# Substitutions in a nanobody directed at a bacterial oxidoreductase

The target is a bacterial oxidoreductase, or possibly one domain of it: MLGEGLAGSTGPEEHGALSGGPRHGRPEATNREATMATTHVDLRSMPGTQAATGWAGGHTVTVDRAVGVAGGAGLGFNGGQLLALAIGGCFCNDLHYTAHAMGVILTEVSVSVEVDFIGDPLMATGARLTAQVSALPRDVDIEDLINQAFAVSTVGNSLRRGVHVELAAA

The starting nanobody, numbered sequentially along its chain, is: QVQLQESGGGLVEAGGSLRLSCLGSGLISSLAITGWFRQAPGKEREFVASIRSSGGSTNYADSVKGRFTISRDNAKNTVYLQMSSLKPEDTAVYYCAGRRDYFRQVWGQGTQVTVSS

The predicted pose of the binder on its target:
Amino acid sequence: MLGEGLAGSTGPEEHGALSGGPRHGRPEATNREATMATTHVDLRSMPGTQAATGWAGGHTVTVDRAVGVAGGAGLGFNGGQLLALAIGGCFCNDLHYTAHAMGVILTEVSVSVEVDFIGDPLMATGARLTAQVSALPRDVDIEDLINQAFAVSTVGNSLRRGVHVELAAA
Amino acid sequence: QVQLQESGGGLVEAGGSLRLSCLGSGLISSLAITGWFRQAPGKEREFVASIRSSGGSTNYADSVKGRFTISRDNAKNTVYLQMSSLKPEDTAVYYCAGRRDYFRQVWGQGTQVTVSS
């Protein structure tokens, strides 16, 4: 969605460094777009615990299991919570992307996500989002804004389609 | 300590309907979520539908949306799967499963559903 028009502008010179918004037609190198299309996260054990620190660039989270679950100490998110957070976090950003495209400012965003897990092996079988959103100007159709954001949400759409996951050789 | 027992399977013509029941030997509402899975010969077991004990929220596999309905009757301690507009591709052994928490799941023994052309 944010890639409208920018991908076709490549060259040795960049347009002026107008950093005020992604909607300005600055040229970007095609190779850089392909490189930025991949998200990378590393995780490493926290010494003295069974928890791990994960990071993406300058951002970190701690992962663990609940207290008493197979040696977990409750020091961070478990995998199911991270899946719910990915769904909700992506949607929160999509609300702001949608609002920006509409010329609207969101003044309150509250999102709840529930994910059900059942089966052997245990797997996610459904997820539900709810959202409460306030915006300026006050005559904005909030329901329409939410529906548009939901329709374009990358994590939601990826899960609906299914994503291949493999264990690669080290 | 809940045990699950399916019933209601059988032979049905394509386009027909069938209702499966999952009876608990303990309170089925003590399971956080109860659901149906199915396994056709030579295929992996797949999710069909689920229902929460709290709030009654339901989820369905895309292949059955609009045709199958999961429901619960707490007075009868039973979870149902109402199947309509059945297709030969719905032929499978249907399993009821419930999850109490991360480690504790219970499964029924399965009931055969056969949909003839």
């Amino acid at each position: 969605m944010l890639g409208e028009g920018l991908a076709g502008s490549t060259g040795p010179e960049e347009h002026g460094a107008l950093s005020g918004g992604p909607r300005h037609g600055r040229p970007e190198a095609t190779n850089r777009e392909a490189t930025m299309a991949t998200t990378h996260v590393d995780l490493r054990s926290m010494p003295g615990t069974q928890a791990a620190t994960g990071w993406a660039g300058g951002h970190t989270v701690t992962v663990d299991r609940a207290v008493g679950v197979a040696g977990g100490a409750g020091l961070g998110f478990n995998g199911g919570q991270l899946l719910a957070l990915a769904i909700g976090g992506c949607f929160c950003n999509d609300l702001h992307y949608t609002a920006h495209a509409m010329g609207v400012i969101l003044t309150e965003v509250s999102v709840s996500v529930e994910v059900d897990f059942i089966g052997d092996p245990l797997m996610a079988t459904g997820a539900r989002l709810t959202a409460q959103v306030s915006a300026l100007p006050r005559d904005v159709d909030i329901e329409d804004l939410i529906n548009q954001a939901f329709a374009v949400s990358t994590v939601g759409n990826s899960l609906r389609r299914g994503v291949h996951v493999e264990l690669a050789a080290a | 300590q809940v045990q699950l027992q399916e019933s209601g399977g059988g032979l049905v013509e394509a386009g027909g309907s069938l209702r499966l029941s999952c009876l608990g030997s303990g309170l089925i509402s003590s399971l956080a979520i109860t659901g149906w899975f199915r396994q056709a010969p030579g295929k992996e077991r797949e999710f069909v539908a689920s229902i929460r004990s709290s709030g009654g929220s339901t989820n369905y596999a895309d292949s059955v949306k609009g045709r199958f309905t999961i429901s619960r009757d707490n007075a009868k301690n039973t979870v149902y799967l109402q199947m309509s507009s059945l297709k030969p591709e719905d032929t499978a052994v249907y399993y009821c499963a419930g999850r109490r928490d991360y480690f504790r799941q219970v499964w029924g023994q399965g009931t055969q559903v056969t949909v003839s052309s």

All structures and binding outcomes described here are computed predictions, and none comes from an experiment.

## The CDR loops and the target strands

The first variant changes glycine 98 to phenylalanine in the binder's CDR3, and it comes out far behind the starting sequence in the prediction. Gly98 only grazes target Ile118, and with phenylalanine the nanobody has no reliable placement. A large ring probably cannot fit where there was no side chain.

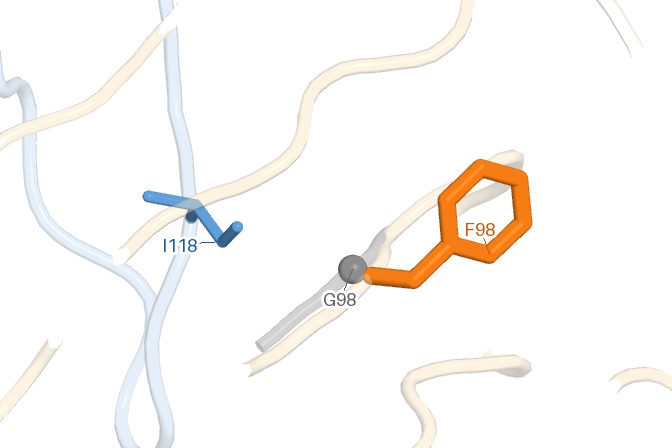
Glycine 98 to phenylalanine near target Ile118, with the old residue in gray, the new one in orange and the target in blue. In every panel, a dashed line is a polar contact in that particular model; the text goes by what most predictions agree on, which may be fewer bonds.

Changing arginine 99 to alanine, also in CDR3, is predicted to be severely damaging. Arg99 hydrogen bonds to the backbone of target Phe117 and lies against Phe117, Ile118 and Leu122. Alanine has neither the reach nor a side-chain donor, which may explain why no convincing complex emerges.

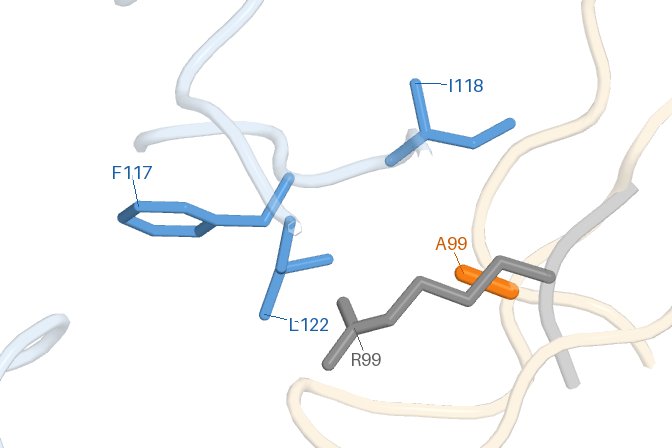
Arginine 99 to alanine, with target Phe117, Ile118 and Leu122.

In CDR2, arginine 52 to tyrosine underperforms badly in silico. Arg52 rests against target Glu114 and Asp116 and forms salt bridges with both. Neutral tyrosine cannot pair with these charges, a likely reason that the binding mode becomes uncertain.

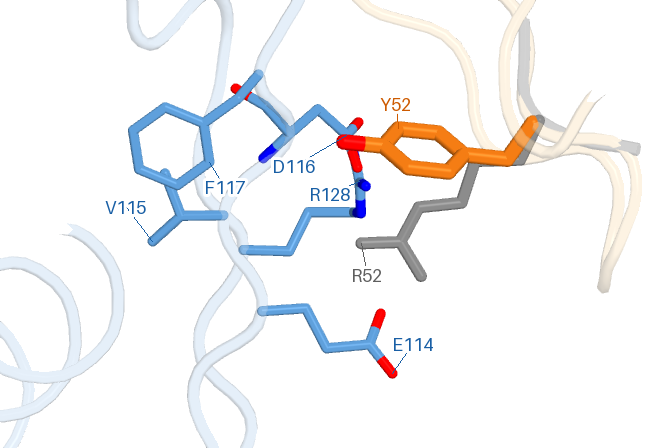
Arginine 52 to tyrosine, laid onto the parent's pose beside target Glu114, Asp116 and Arg128.

Serine 57 to arginine, further along CDR2, is computed to be unfavorable. Ser57 makes only marginal contact with target Arg128, and the variant cannot be placed with confidence. Repulsion between the two arginines is a plausible cause.

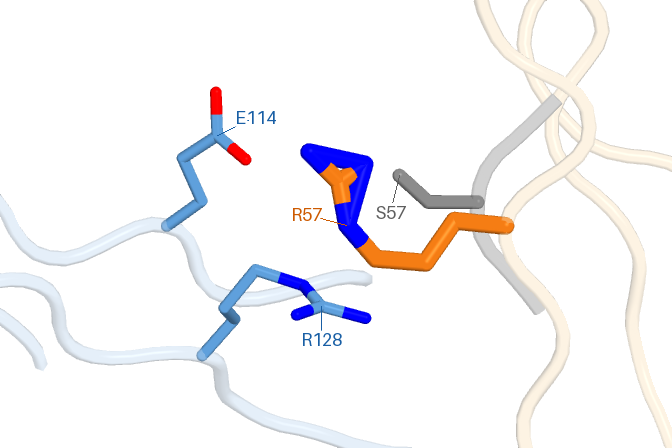
Serine 57 to arginine, with target Glu114 and Arg128.

The CDR1 substitution threonine 34 to serine is predicted to be tolerated, with no real gain or loss. Either residue just brushes target Ile118, so the threonine methyl group appears to matter little. The starting design remains the parent sequence.

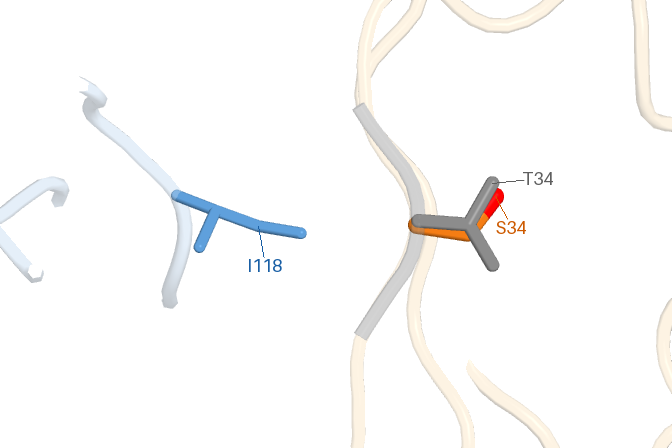
Threonine 34 to serine, with target Ile118.

With arginine 99 to methionine, the modelled interface deteriorates, and the nanobody's position is left unresolved. Methionine could mimic the hydrocarbon stem that arginine lays against target Ile118 and Leu122, but it cannot donate the hydrogen bond to the Phe117 backbone. This partial resemblance may be why it costs less than alanine.

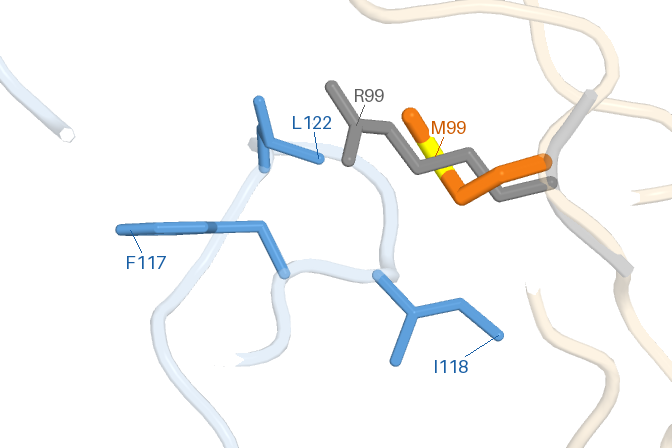
Arginine 99 to methionine, with target Phe117, Ile118 and Leu122.

Serine 57 to glutamine comes out about level in the prediction. The longer, neutral side chain settles against target Arg128, which serine scarcely reaches, and binder Asn59 gains contact with target Thr125. These added contacts bring no clear benefit, and the substitution is not kept.

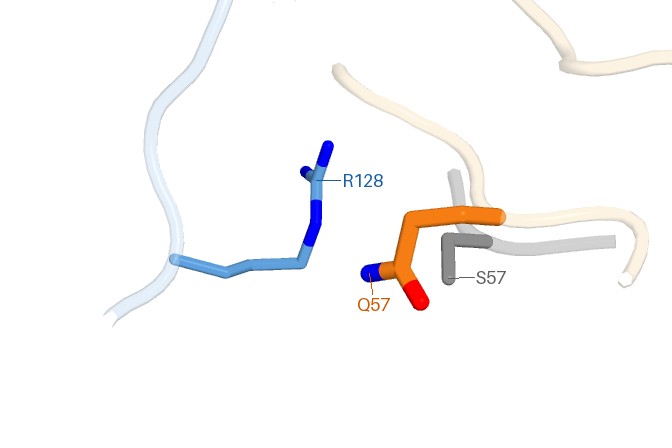
Serine 57 to glutamine, with target Arg128.

The next variant combines isoleucine 33 to leucine in CDR1 with serine 57 to tryptophan, and it outperforms the parent sequence in silico. Leu33 keeps isoleucine's contacts with target Asp116 and Ile118, while Trp57 spreads across target Asp116, Gly126, Ala127 and Arg128. Binder Asn59 gains contact with target Thr125 but loses its hydrogen bond to Asp116. The broad indole ring, well suited to covering small residues and an arginine, is the likelier source of the gain, although neither substitution is tested alone. Both enter the parent sequence.

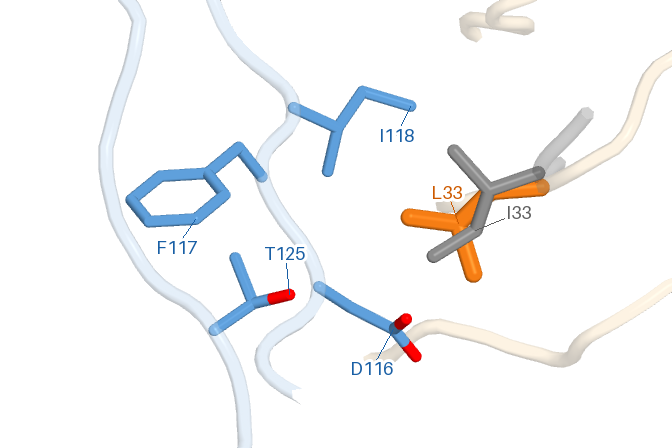
Isoleucine 33 to leucine, with target Asp116, Phe117, Ile118 and Thr125.

## The target's Gly119 loop and neighboring strands

On this new parent sequence, glutamine 105 to tyrosine in CDR3 is computed to be strongly unfavorable. Gln105 hydrogen bonds to the backbone of target Gly119, whereas the tyrosine variant has no well-defined binding mode. The rigid ring probably cannot put a polar group where the amide sits.

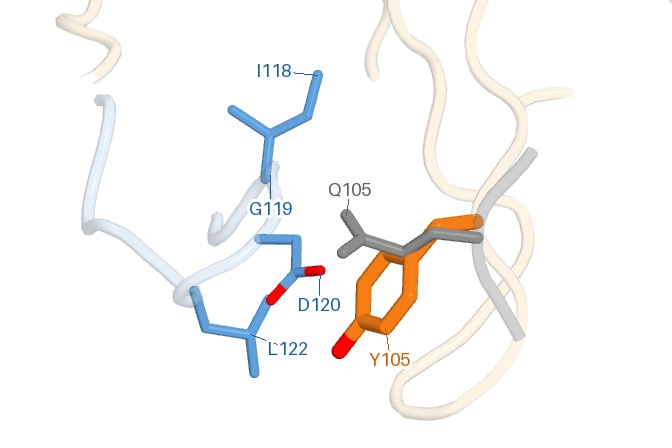
Glutamine 105 to tyrosine, with target Ile118, Gly119, Asp120 and Leu122.

Arginine 52 to histidine, together with tryptophan 57 to glutamine, falls far behind in the prediction, yielding no dependable complex. Histidine is short and mostly uncharged, a poor replacement in the salt bridges to target Glu114 and Asp116. Glutamine offers less surface than tryptophan to the target strand from Gly126 to Arg128. Either change could contribute.

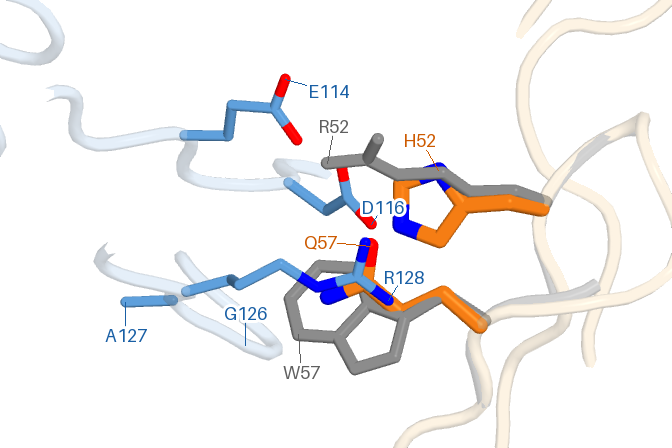
Arginine 52 to histidine and tryptophan 57 to glutamine, laid onto the parent's pose near target Glu114, Asp116 and Arg128.

When leucine 31 to phenylalanine in CDR1 accompanies tryptophan 57 to serine, the modelled interface deteriorates sharply. Neither residue at position 31 makes lasting contact with the target, while Ser57 reduces tryptophan's broad footprint to a light touch on target Arg128. The contacts point to the lost ring, though an effect of Phe31 on loop shape cannot be excluded.

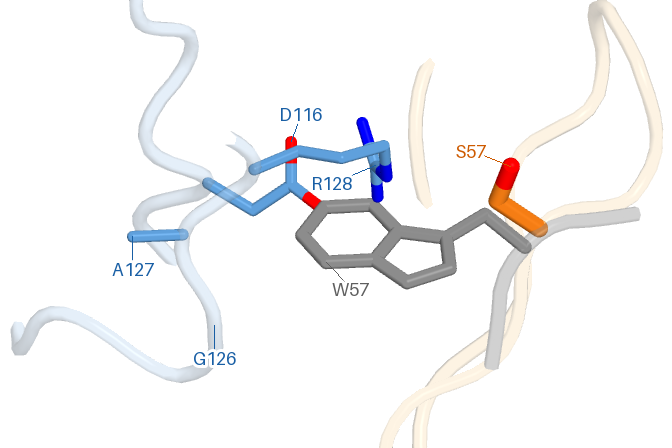
Tryptophan 57 to serine, with target Asp116, Gly126, Ala127 and Arg128.

Pairing serine 50 to histidine in CDR2 with glutamine 105 to asparagine is predicted to be highly damaging. In the parent sequence, Ser50 just reaches target Thr125 and Gln105 bonds to the Gly119 backbone; the variant finds no settled position. Histidine may crowd the interface, and asparagine, one methylene shorter than glutamine, may fall short of its partner. The two effects cannot be separated.

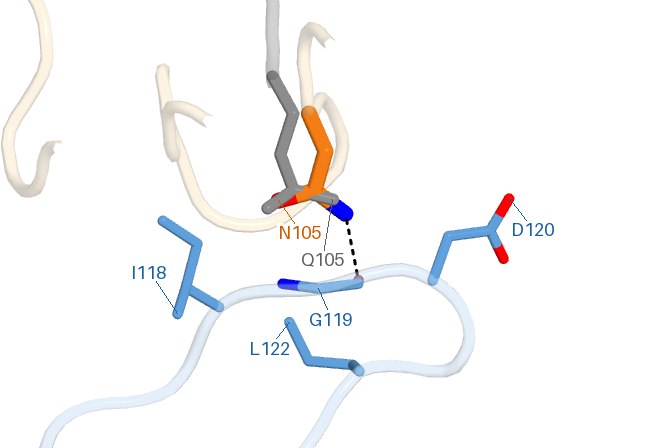
Glutamine 105 to asparagine, with target Ile118, Gly119, Asp120 and Leu122.

A variant carrying tryptophan 57 to tyrosine and arginine 99 to methionine underperforms in silico. Tyr57 touches and hydrogen bonds to target Arg128 but gives up tryptophan's other contacts, while binder Asn59 regains its hydrogen bond to target Asp116. Met99 still meets target Ile118 and Leu122 but loses both the packing and the backbone bond at Phe117. The new hydrogen bonds apparently do not repay these losses.

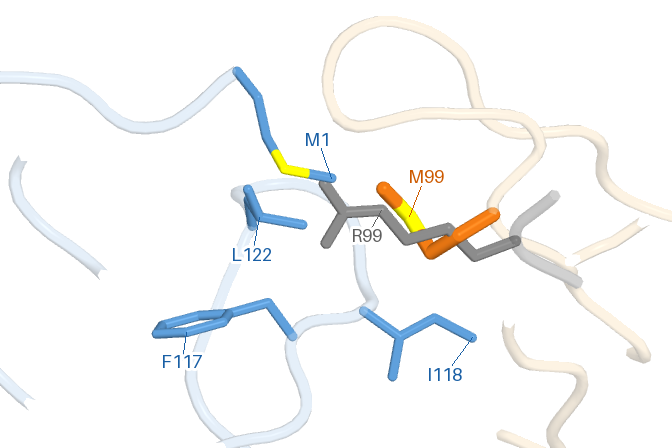
Arginine 99 to methionine, with target Met1, Phe117, Ile118 and Leu122.

## Around target Val69 and the Thr125 to Arg128 strand

Asparagine 59 to glutamine in CDR2, combined with phenylalanine 103 to isoleucine in CDR3, is computed to be very unfavorable. Gln59 keeps asparagine's contact with target Gly126 but loses Thr125, and Ile103 does not maintain the contact that phenylalanine makes with target Val69. Both substitutions preserve broad chemical character, which suggests that shape matters at one or both sites.

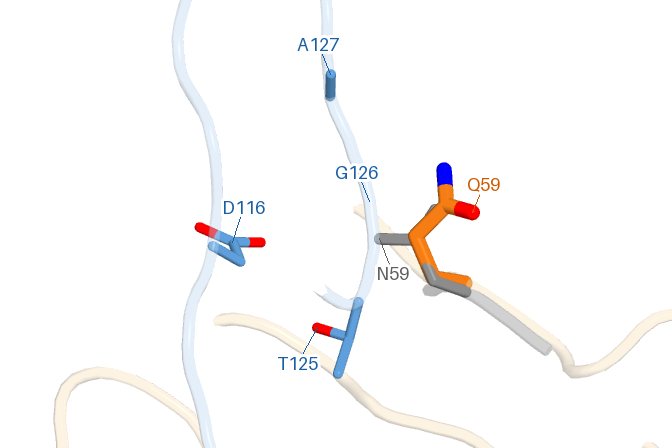
Asparagine 59 to glutamine, with target Asp116, Thr125, Gly126 and Ala127.

Tryptophan 57 to serine, this time with tyrosine 102 to leucine in CDR3, comes out far behind in the prediction. Ser57 retains only a glancing contact with target Arg128, and Leu102 loses tyrosine's contact with target Val69. The nanobody shifts, and its Asn59 leaves target Thr125. The two rings may help hold the orientation, though their separate contributions are unknown.

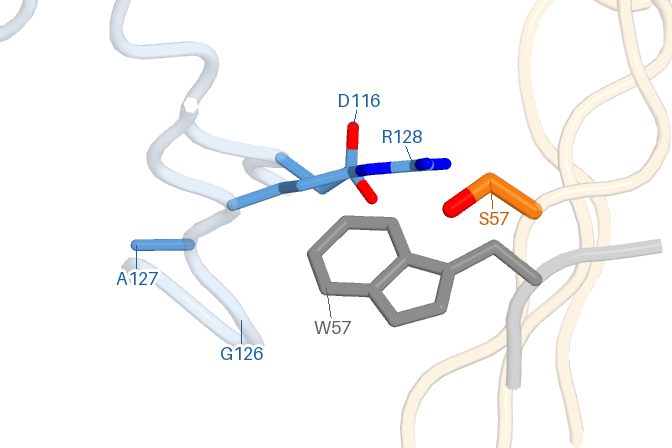
Tryptophan 57 to serine, beside target Asp116 and Gly126 through Arg128.

Glycine 55 to aspartate, in CDR2, is predicted to be advantageous. Gly55 has no persistent contact with the target, whereas Asp55 forms a salt bridge with target Arg128. Because this substitution stands alone, the gain belongs to it, most likely through the new charge pair. Asp55 joins the parent sequence.

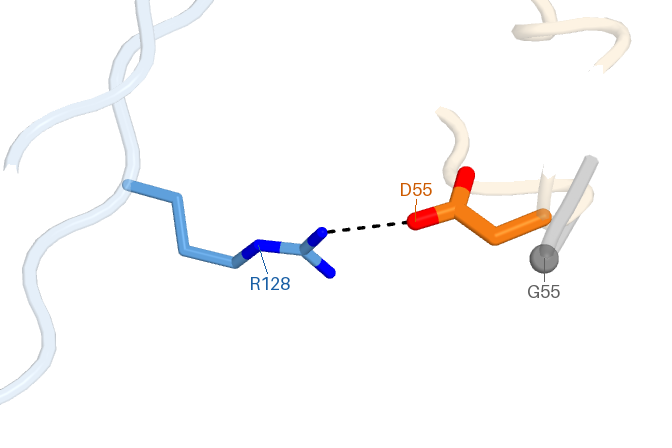
Glycine 55 to aspartate, with target Arg128.

With tryptophan 57 to glutamine and arginine 99 to leucine, the modelled interface deteriorates greatly, and no trustworthy placement remains. Glutamine probably cannot cover target Asp116 and Gly126 through Arg128 as the indole does, and leucine's side chain cannot hydrogen bond to the target's Phe117 backbone. Neither substitution is kept.

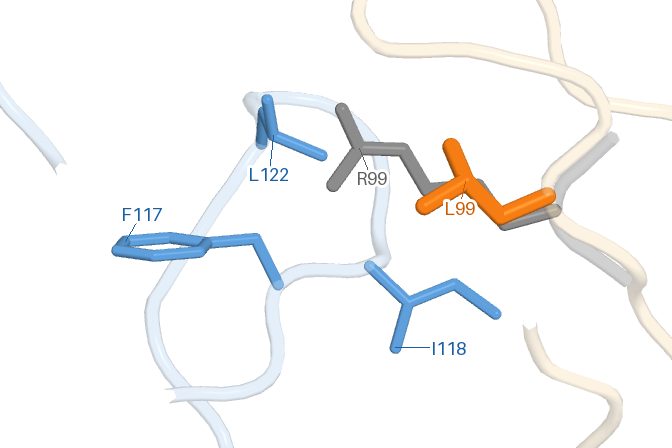
Arginine 99 to leucine, with target Phe117, Ile118 and Leu122.

## The interface as a whole

The best design carries isoleucine 33 to leucine, glycine 55 to aspartate and serine 57 to tryptophan. It comes out far ahead of the starting nanobody in the prediction, and its interface is modelled with moderate confidence.

Its sequence is: QVQLQESGGGLVEAGGSLRLSCLGSGLISSLALTGWFRQAPGKEREFVASIRSSDGWTNYADSVKGRFTISRDNAKNTVYLQMSSLKPEDTAVYYCAGRRDYFRQVWGQGTQVTVSS

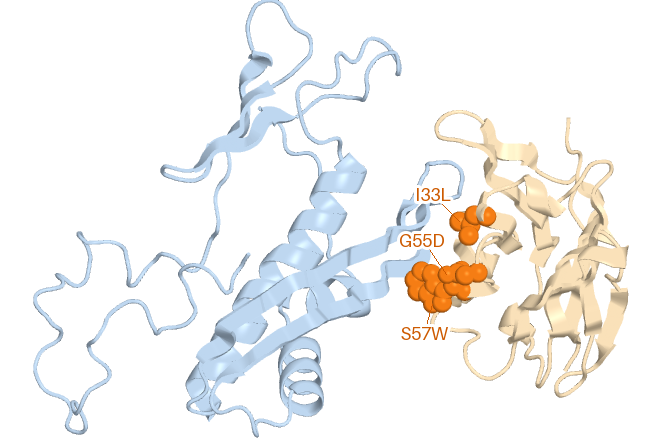
The final complex, with the target in pale blue, the binder in pale orange and the side chains that differ from the start as orange spheres.

The predictions favor a binder whose CDR2 matches the charges on the target's strands: Arg52 opposite target Glu114 and Asp116, and Asp55 opposite target Arg128. Binder Arg52 also lies close to Arg128, so the aspartate may ease repulsion between them. At binder position 57 the preference is for tryptophan, introduced alongside Leu33. Every variant that removes it falls behind, although each also carries a second substitution.

In CDR3, the predictions favor long hydrogen bond donors that reach the target backbone, Arg99 to Phe117 and Gln105 to Gly119. Aromatic Tyr102 and Phe103 cover target Val69, and the short amide of CDR2 Asn59 fits against target Thr125 and Gly126, though the evidence for these comes from paired substitutions. Binder Leu33 and the untested framework residues Phe37, Phe47 and Trp107 complete the packing around target Ile118, Gly119 and Thr125.

The predictions argue against a bulky ring at binder position 98, a positive charge at 57, loss of the charge at 52, and replacements at 99 or 105 that forfeit the backbone bonds. They favor keeping these polar anchors while adding broad packing and a complementary charge around target Arg128.